The target is a C-type lectin domain-containing protein from catfish (Siluriformes), possibly a single domain of it.

Target sequence: MSRNWVLVKEKKTWEEAQEYCRMNYNVLASQTSAMQELAKIEAGQSETVSVWLGLRFLDGKWFWLNKESPNSSVSLPPCPAQNYHCGARNIYTQAWENRHCNEKLNFICY

Starting nanobody, numbered sequentially along the chain: QVQLVESGGGLVQPGGSLRLSCAASGFKGEVSAMAWFRQAPGKEREGVSWLKISDGSTTYVDSVKDRFTISRHNANNTVYLQMNMLKPEDTAIYYCAAFERDKSRSYIIYKLYWGQGTQVTVSS

The two are predicted to dock like this:
Amino acid sequence: MSRNWVLVKEKKTWEEAQEYCRMNYNVLASQTSAMQELAKIEAGQSETVSVWLGLRFLDGKWFWLNKESPNSSVSLPPCPAQNYHCGARNIYTQAWENRHCNEKLNFICY
Amino acid sequence: QVQLVESGGGLVQPGGSLRLSCAASGFKGEVSAMAWFRQAPGKEREGVSWLKISDGSTTYVDSVKDRFTISRHNANNTVYLQMNMLKPEDTAIYYCAAFERDKSRSYIIYKLYWGQGTQVTVSS
């Protein structure tokens, strides 16, 4: 099945996670309405409170790496601090977070 | 082969009721949840109601709360959506969805399956 989401229970920086997804699957996952609901249903399965997704801040805007599905607006700061340009999903609160890209978190590949 | 087959759609007057069914089969892994989504013309597909298989808990989008009820047949993988007090804004194609998971120590693979949809039209 080429359209699976994979929660990887290893802690990696955002760049390490993206490389892992690129080499083993496709890409860090983007959000769809289905994936948002999956995250709610599967809350507590990750070993970290937040997980990396394919969400980055570049050129004044937040972008999904694969640009597969524009979804409901993601609520993130419009001017994140330097080195806080990587997007994560808090599995417990379901909030979008901008986090330091060198933090080691579980992540979701697509 | 995983299959999800919706039925029960149709034309109904405002204030009426419909009951949608989704017969699901062919899963290799554990089904973690089943859900109903809908897509109105020109809009993105949105979640409507969710049922978590492990504990039977249910969740609804605010616009259908107290009007729609998701339920599951205890003996099989059939889910229902009872829709009461229907409004023209409920007009959409309704899709059944199932979330299958395959769990290991180092990762969890999630597979999302869709039915083909059933049309619900609420109109005078």

All structures and all gains or losses in binding described here are computed predictions, and none has been confirmed by measurement.

Trial 1 makes the replacements I108T/K111R in the binder's CDR3. Ile108 shares a backbone hydrogen bond with target Leu7 and rests against Leu7, Lys9 and Gln45, while binder Lys111 touches target Asn4. Predicted affinity is reduced relative to the starting design, which remains the reference, meaning the best design so far. Thr108 keeps the backbone bond but trades its packing for a hydrogen bond to target Lys9, and Arg111 still meets Asn4. The smaller, polar threonine may cover Leu7 too poorly.

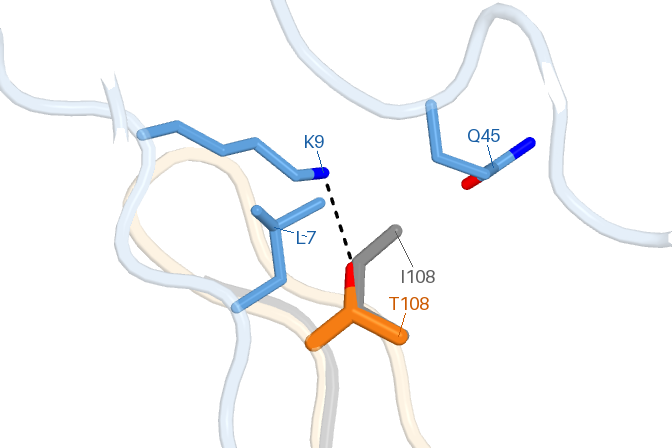
I108T beside target Leu7, Lys9 and Gln45, with the old side chain gray, the new one orange and target residues blue. These views use one predicted model apiece and draw its polar contacts as dashes; the text counts only contacts that most of the models share.

Trial 2, Y107V/L112Q, changes CDR3 residues that lie against Val6 and Trp5, respectively, in the target's N-terminal strand. The pair makes for a better binder in the predictions and becomes the reference. Both new residues keep those partners, while binder Trp50 gains contact with target Ala34 and binder Ser106 a hydrogen bond to target Glu10. Valine favors extended backbones and may steady CDR3 along the strand, though neither replacement is tested alone.

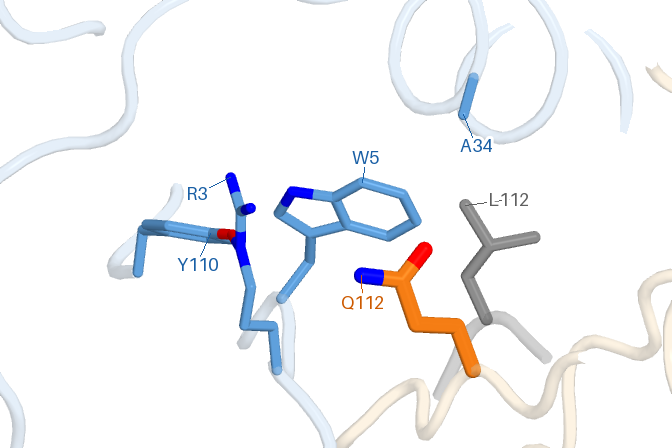
L112Q near target Arg3, Trp5 and Ala34.

Trial 3 is R101Q/S106D, in CDR3. Arg101 forms a salt bridge with target Glu42, and Ser106 hydrogen-bonds to target Glu10 and the backbone of Lys9. This is likely a setback for predicted binding. Gln101 only grazes Glu42, Asp106 keeps the backbone bond but puts a negative charge near Glu10, and binder Lys103 loses its hydrogen bond to target Gln45. Both replacements plausibly worsen the match to the target's glutamates.

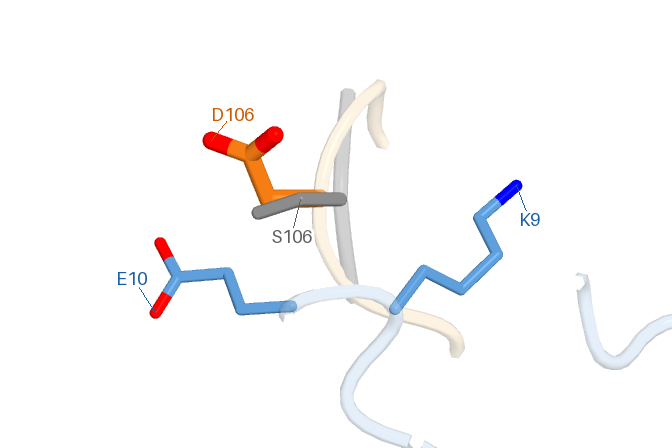
S106D beside target Lys9 and Glu10.

Trial 4, K52R/Q112Y, alters Lys52 in CDR2, which leans on target Ile41, and Gln112, which leans on target Trp5. With these in the sequence, affinity is expected to be much lower. Arg52 hardly reaches Ile41, and binder Trp50 loses target Ala34. Yet Tyr112 touches Trp5 and Ala34 and bonds to the backbone of target Arg3, and binder Tyr113 and Trp114 engage the target's first residues. The contacts do not explain so large a drop.

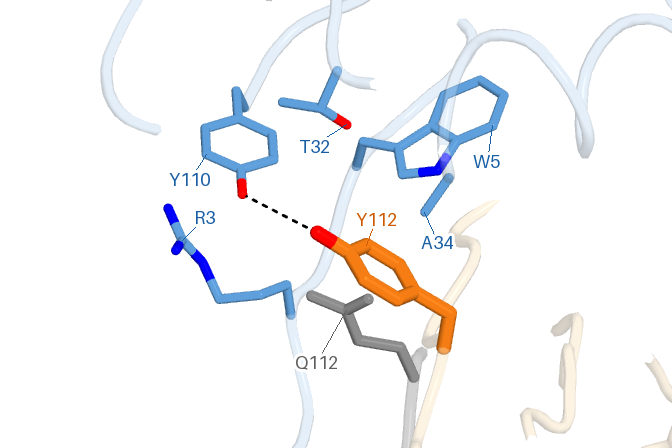
Q112Y near target Arg3, Trp5, Thr32 and Ala34.

Trial 5 is K52I/Y110F. Lys52 contacts target Ile41. Tyr110, in CDR3, pairs its backbone with target Trp5, lies against Trp5, Leu38 and Glu42, and hydrogen-bonds to Glu42. Predicted affinity is greatly reduced, and the complex cannot be modelled reliably, so the new contacts are unknown. Phenylalanine lacks the hydroxyl that presumably bonds to Glu42, but Ile52 could also be responsible.

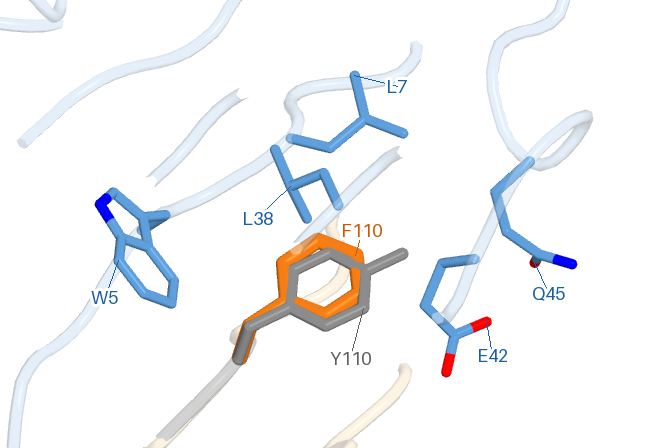
Y110F with target Trp5, Leu38 and Glu42.

Trial 6, I108W/Q112T, changes Ile108, which sits against target Leu7 and Gln45, and Gln112, next to target Trp5. The result is predicted to be a far worse binder, again without a trustworthy binding geometry. Tryptophan may be too bulky for the space between Leu7 and Gln45, although no contacts are available to support that.

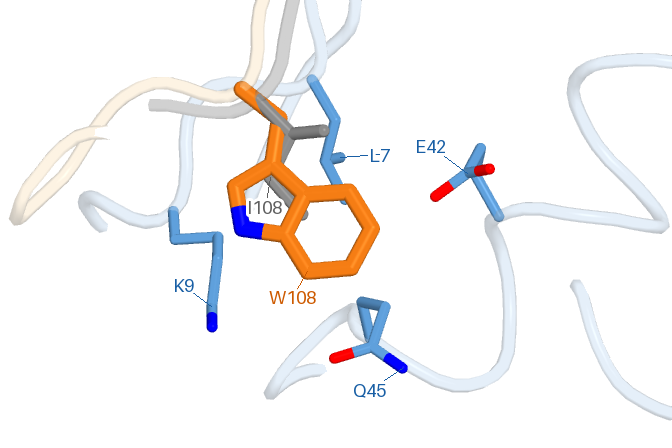
I108W with target Leu7, Lys9 and Gln45.

Trial 7, I108W/Y110M, replaces both of the CDR3 residues that span from the target's strand (Leu7, Trp5) to its helical face (Gln45, Leu38, Glu42). Computationally, this is likely a major setback, and the binder's placement is once more uncertain. Methionine offers neither a ring nor a hydroxyl, but Trp108 featured in the previous drop too, so the cause is ambiguous.

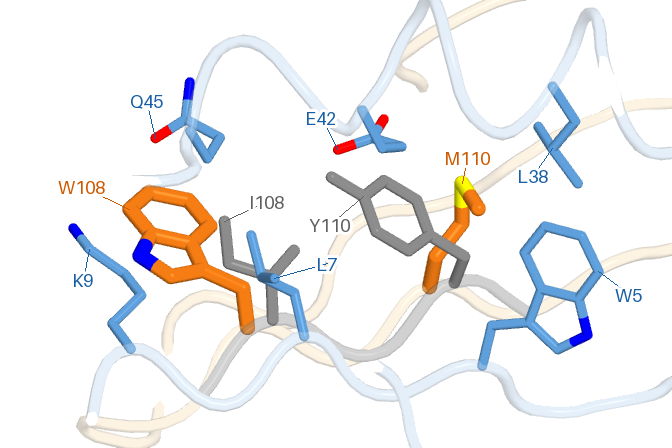
Y110M/I108W with target Trp5, Leu7, Leu38, Glu42 and Gln45.

Trial 8 is K103L/Y110V, in CDR3. Lys103 hydrogen-bonds to target Gln45, and Tyr110 to target Glu42. Once both are replaced, modelled affinity is far lower. Leu103 finds no lasting partner. Val110 retains its backbone bond and contact with Trp5 and Glu42, but loses target Leu38 and the hydrogen bond to Glu42. Binder Trp50, Arg101 and Ser106 also shed contacts, suggesting that removing these polar anchors loosens the wider interface.

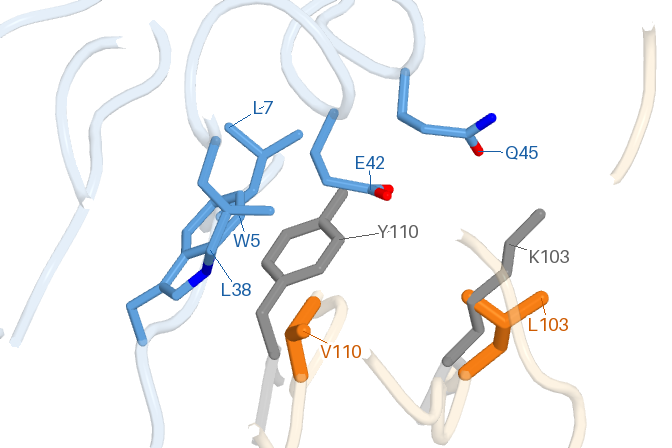
Y110V/K103L with target Trp5, Leu38, Glu42 and Gln45.

Trial 9, F99L/Y110I, swaps two CDR3 aromatics that both touch target Trp5 and Leu38. Predicted affinity falls sharply. Leu99 keeps only Leu38, while Ile110 loses Leu38 and the hydrogen bond to target Glu42. Binder Phe37 picks up Leu38, but binder Trp50, Arg101 and Lys103 each lose a contact. The smaller aliphatic side chains probably underfill this hydrophobic patch.

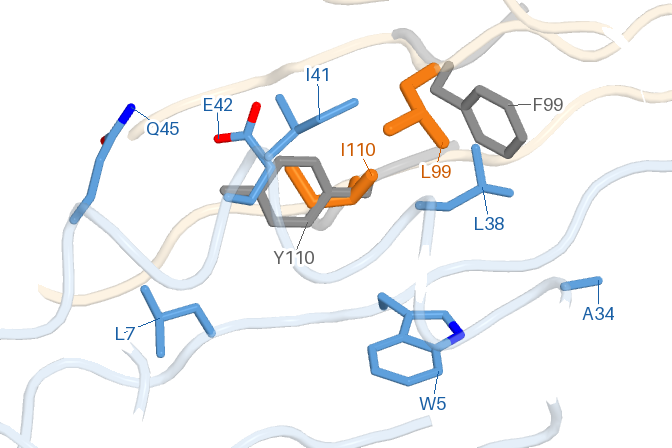
Y110I/F99L with target Trp5, Leu38, Ile41 and Glu42.

Trial 10 is S32V/Q112L. Ser32, in CDR1, hydrogen-bonds to target Glu42, and Gln112 touches target Trp5. The pair makes for a better predicted binder and becomes the reference. Leu112, the starting residue restored, lies against target Trp5 and Arg3 and adds a backbone bond to Arg3. Val32 gives up the hydrogen bond and only brushes target Leu38, Ile41 and Glu42, and binder Ser106 loses its bond to target Glu10. Nonpolar side chains may suit these surroundings, though the gain cannot be assigned to either.

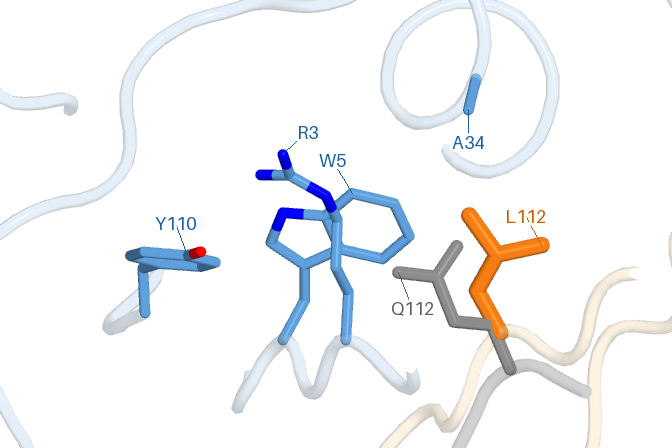
Q112L near target Arg3, Trp5 and Ala34.

Trial 11, I109T/K111R, changes CDR3 residues touching target Val6 and Asn4, respectively. For predicted binding it is likely a wash, and the reference stays. Thr109 shifts from Val6 to Asn4, which Arg111 also contacts. Threonine keeps isoleucine's branching and arginine keeps lysine's charge, which may be all these positions require.

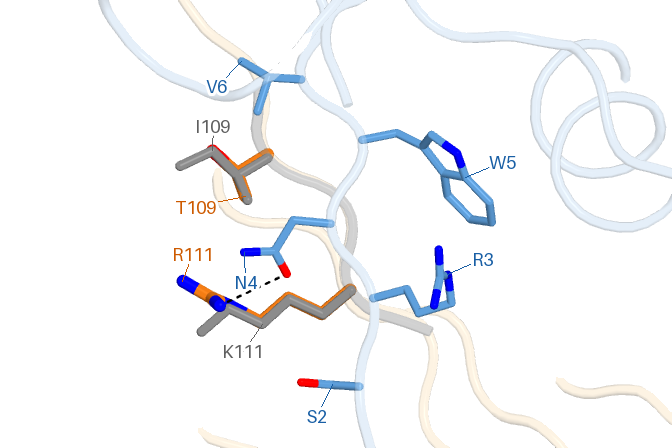
I109T/K111R along target Ser2 to Val6.

Trial 12 is K52W/R105L. Lys52 rests on target Ile41, while Arg105, in CDR3, has only a glancing contact with target Lys9. With both replacements in place, affinity is expected to be lower. Trp52 and Leu105 make much the same contacts, so these offer no explanation. Both remove a positive charge, which might matter near the target's glutamates.

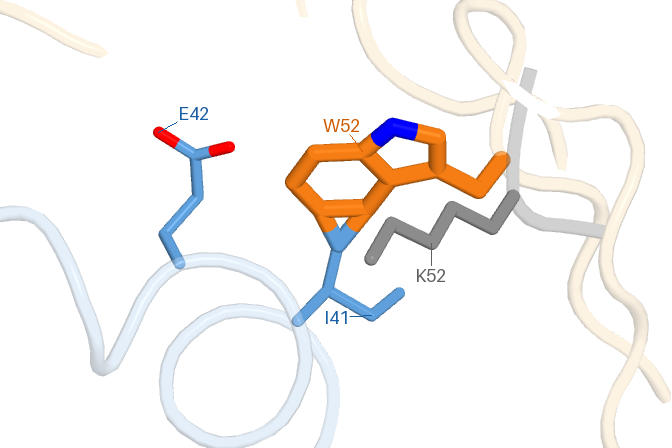
K52W beside target Ile41 and Glu42.

Trial 13, W50P/K111R, replaces Trp50 in CDR2, which covers target Ala34, Glu37 and Ile41, and Lys111, next to target Asn4. Predicted affinity is improved, and this design becomes the reference. Pro50 touches only Ile41, and Arg111 skims target Ser2, Arg3 and Asn4. In the binder's framework, however, Phe37 gains target Ser33 and Glu37, and Arg45 gains a backbone hydrogen bond to Ser33. Removing the bulky tryptophan may let the framework settle against the helix, although W50P is never tested alone.

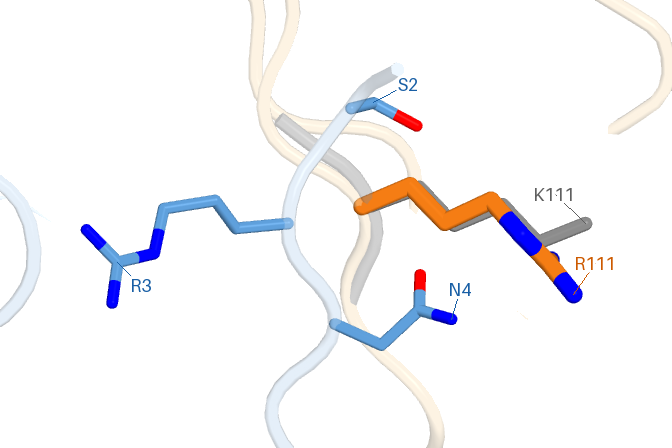
K111R beside target Ser2, Arg3 and Asn4.

Trial 14 is V32L/P50I. Val32 lightly touches target Leu38, Ile41 and Glu42, and Pro50 meets Ile41. Together the replacements make for a much worse binder in the predictions. Leu32 now presses on Ile41 and Glu42, and Ile50 reaches target Glu37 as well as Ile41. Despite some gains elsewhere, binder Phe37 loses target Ser33, and binder Phe99 exchanges target Trp5 and Ala34 for Ile41. Extra bulk against the helix seems to displace these aromatics.

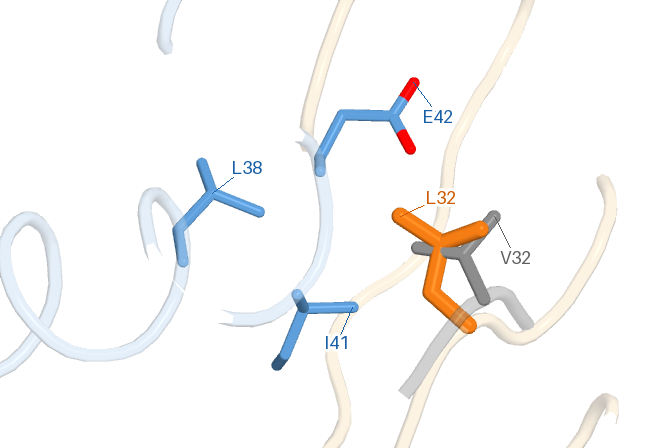
V32L facing target Leu38, Ile41 and Glu42.

Trial 15, Y110G/Y113F, changes Tyr110, which engages target Trp5, Leu38 and Glu42, and Tyr113, a CDR3 residue with no consistent target contact. This is likely a severe setback for computed affinity. Gly110 keeps only the backbone bond to Trp5, and Phe113 stays off the target. Binder Phe37, Lys52 and Leu112 each lose a contact. Backbone pairing apparently cannot make up for the missing side chain at 110.

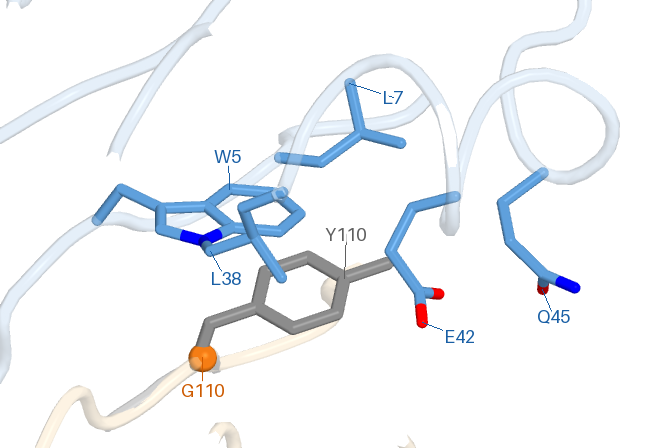
Y110G with target Trp5, Leu38 and Glu42.

Trial 16 is Y110L/R111K. Tyr110 lies against target Leu38 and hydrogen-bonds to Glu42, while Arg111 grazes target Ser2 to Asn4. Once these replacements are in, predicted affinity is much lower. Leu110 still touches Leu38 and Glu42 but cannot hydrogen-bond to the glutamate, and Lys111 returns to Asn4. Binder Val32 and Ile109 gain contacts, while binder Lys52 loses target Ile41 and Phe99 loses target Trp5 and Ala34. Earlier references carried Lys111, so the missing tyrosine is the likelier cause.

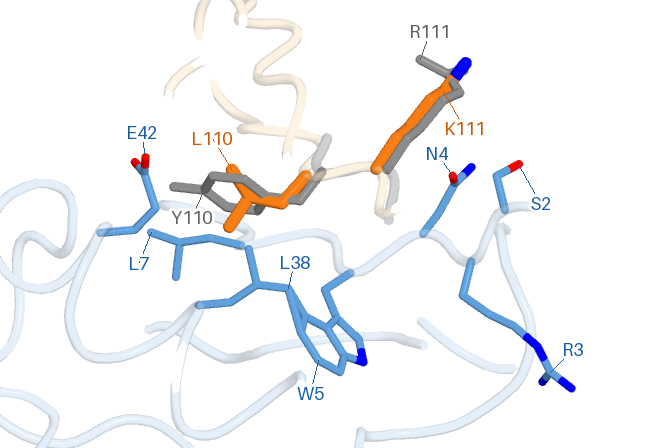
Y110L/R111K with target Asn4, Trp5, Leu38 and Glu42.

Trial 17, F99P/V107W, replaces Phe99, set among target Trp5, Ala34 and Leu38, and Val107, which rests on target Val6 and Val8. Predicted affinity is reduced. Pro99 retains only Leu38, Trp107 makes just fleeting contacts from Val6 to Lys9, and binder Phe37 loses target Glu37. Proline probably leaves the hydrophobic patch underfilled, while a large ring may fit the strand less snugly than valine.

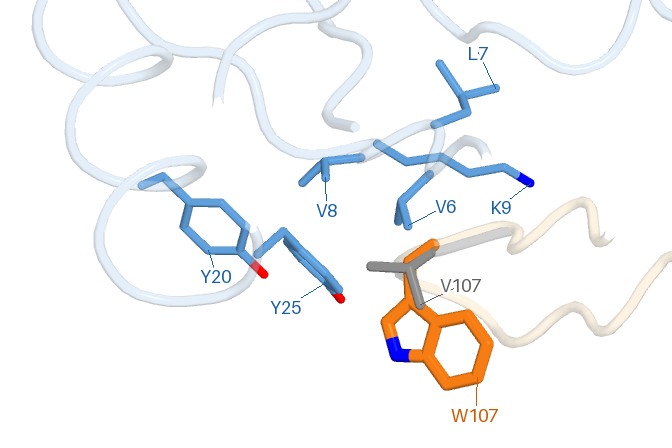
V107W near target Val6 to Lys9, Tyr20 and Tyr25.

Trial 18 is I109R/L112P, at CDR3 residues lying against target Val6 and Trp5. The pair makes for a worse predicted binder, and one that docks differently. Arg109 now meets target Glu97, close to the like charge of target Arg99, and Pro112 has no stable contact. Proline lacks a backbone NH and suits strands poorly, so it may disrupt the original pairing, though the arginine could contribute.

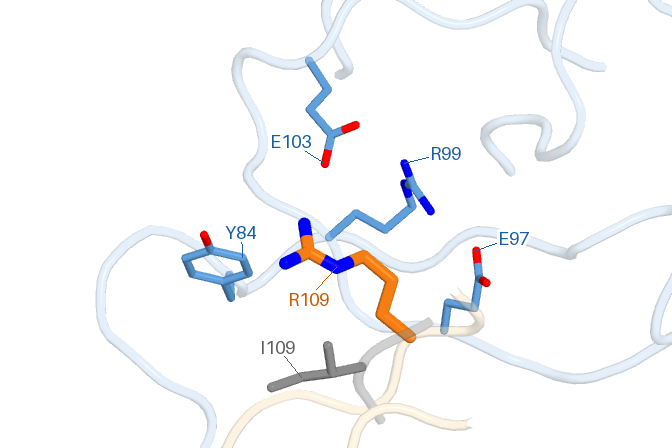
I109R with target Tyr84, Glu97, Arg99 and Glu103, the old binder superposed on the new pose.

Trial 19, I108L/Y110D, changes Ile108, against target Leu7 and Gln45, and Tyr110, against target Leu38 and Glu42. It is likely a setback for predicted binding. Both backbone bonds survive, but Leu108 no longer packs against Leu7, and Asp110 loses the tyrosine's side-chain contacts. Binder Ala33, Arg45 and Lys103 lose contacts, while binder Lys52 gains a salt bridge to Glu42 and Thr59 and Ile109 find new partners. These gains may explain why the drop is milder than in other trials at 110.

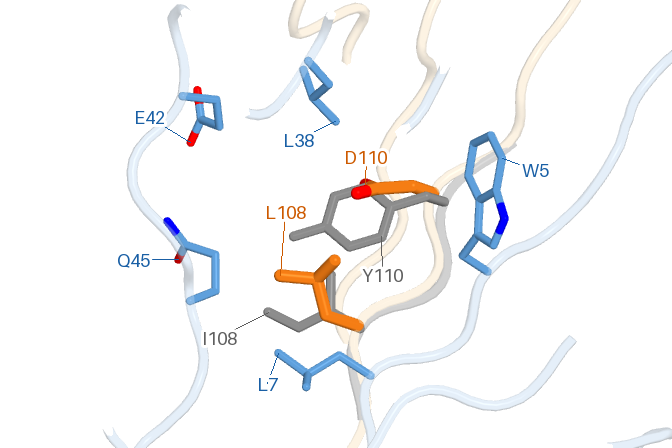
Y110D/I108L with target Trp5, Leu7, Leu38, Glu42 and Gln45.

The best design overall comes from trial 13 and carries S32V/W50P/Y107V/K111R. It is predicted to bind far better than the start, with a confidently modelled interface.

Final sequence: QVQLVESGGGLVQPGGSLRLSCAASGFKGEVVAMAWFRQAPGKEREGVSPLKISDGSTTYVDSVKDRFTISRHNANNTVYLQMNMLKPEDTAIYYCAAFERDKSRSVIIYRLYWGQGTQVTVSS

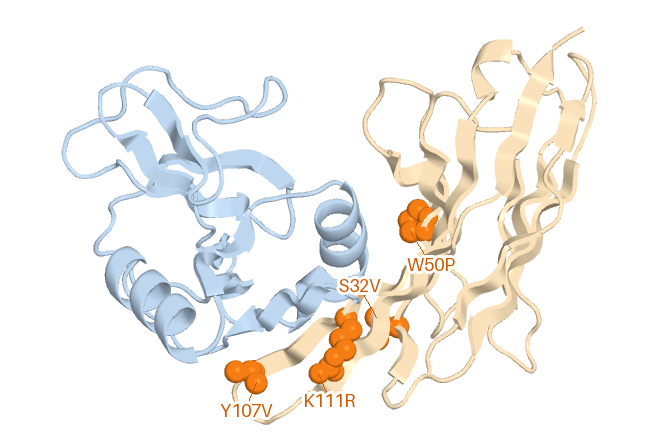
The final complex, with the target pale blue, the binder pale orange and side chains that differ from the start as orange spheres.

The predictions favor a binder that pairs with the target's N-terminal strand while covering the helical face from Ser33 to Gln45. Binder positions 106, 108 and 110 supply backbone bonds to target Lys9, Leu7 and Trp5. Tyrosine is preferred at 110, where its ring meets target Leu38 and its hydroxyl can reach Glu42. Every trial replacing it lowers predicted affinity, though always with a second replacement present. The favored nonpolar residues are isoleucine at 108 for target Leu7, valine at 107 for Val6 and Val8, phenylalanine at 99 for Trp5 and Leu38, and leucine at 112 for Trp5.

Along the helical face, the predictions favor keeping binder Arg101 opposite target Glu42, Lys103 by Gln45 and Lys52 over Ile41, with compact residues at 32 and 50 that leave room for framework Phe37 and Arg45. Conservative changes at 109 and 111 appear tolerated. The predictions weigh against bulk at 32, 50, 107 and 108, an acidic residue facing target Glu10, proline in the pairing segment of CDR3, and the loss of either aromatic ring at 99 or 110.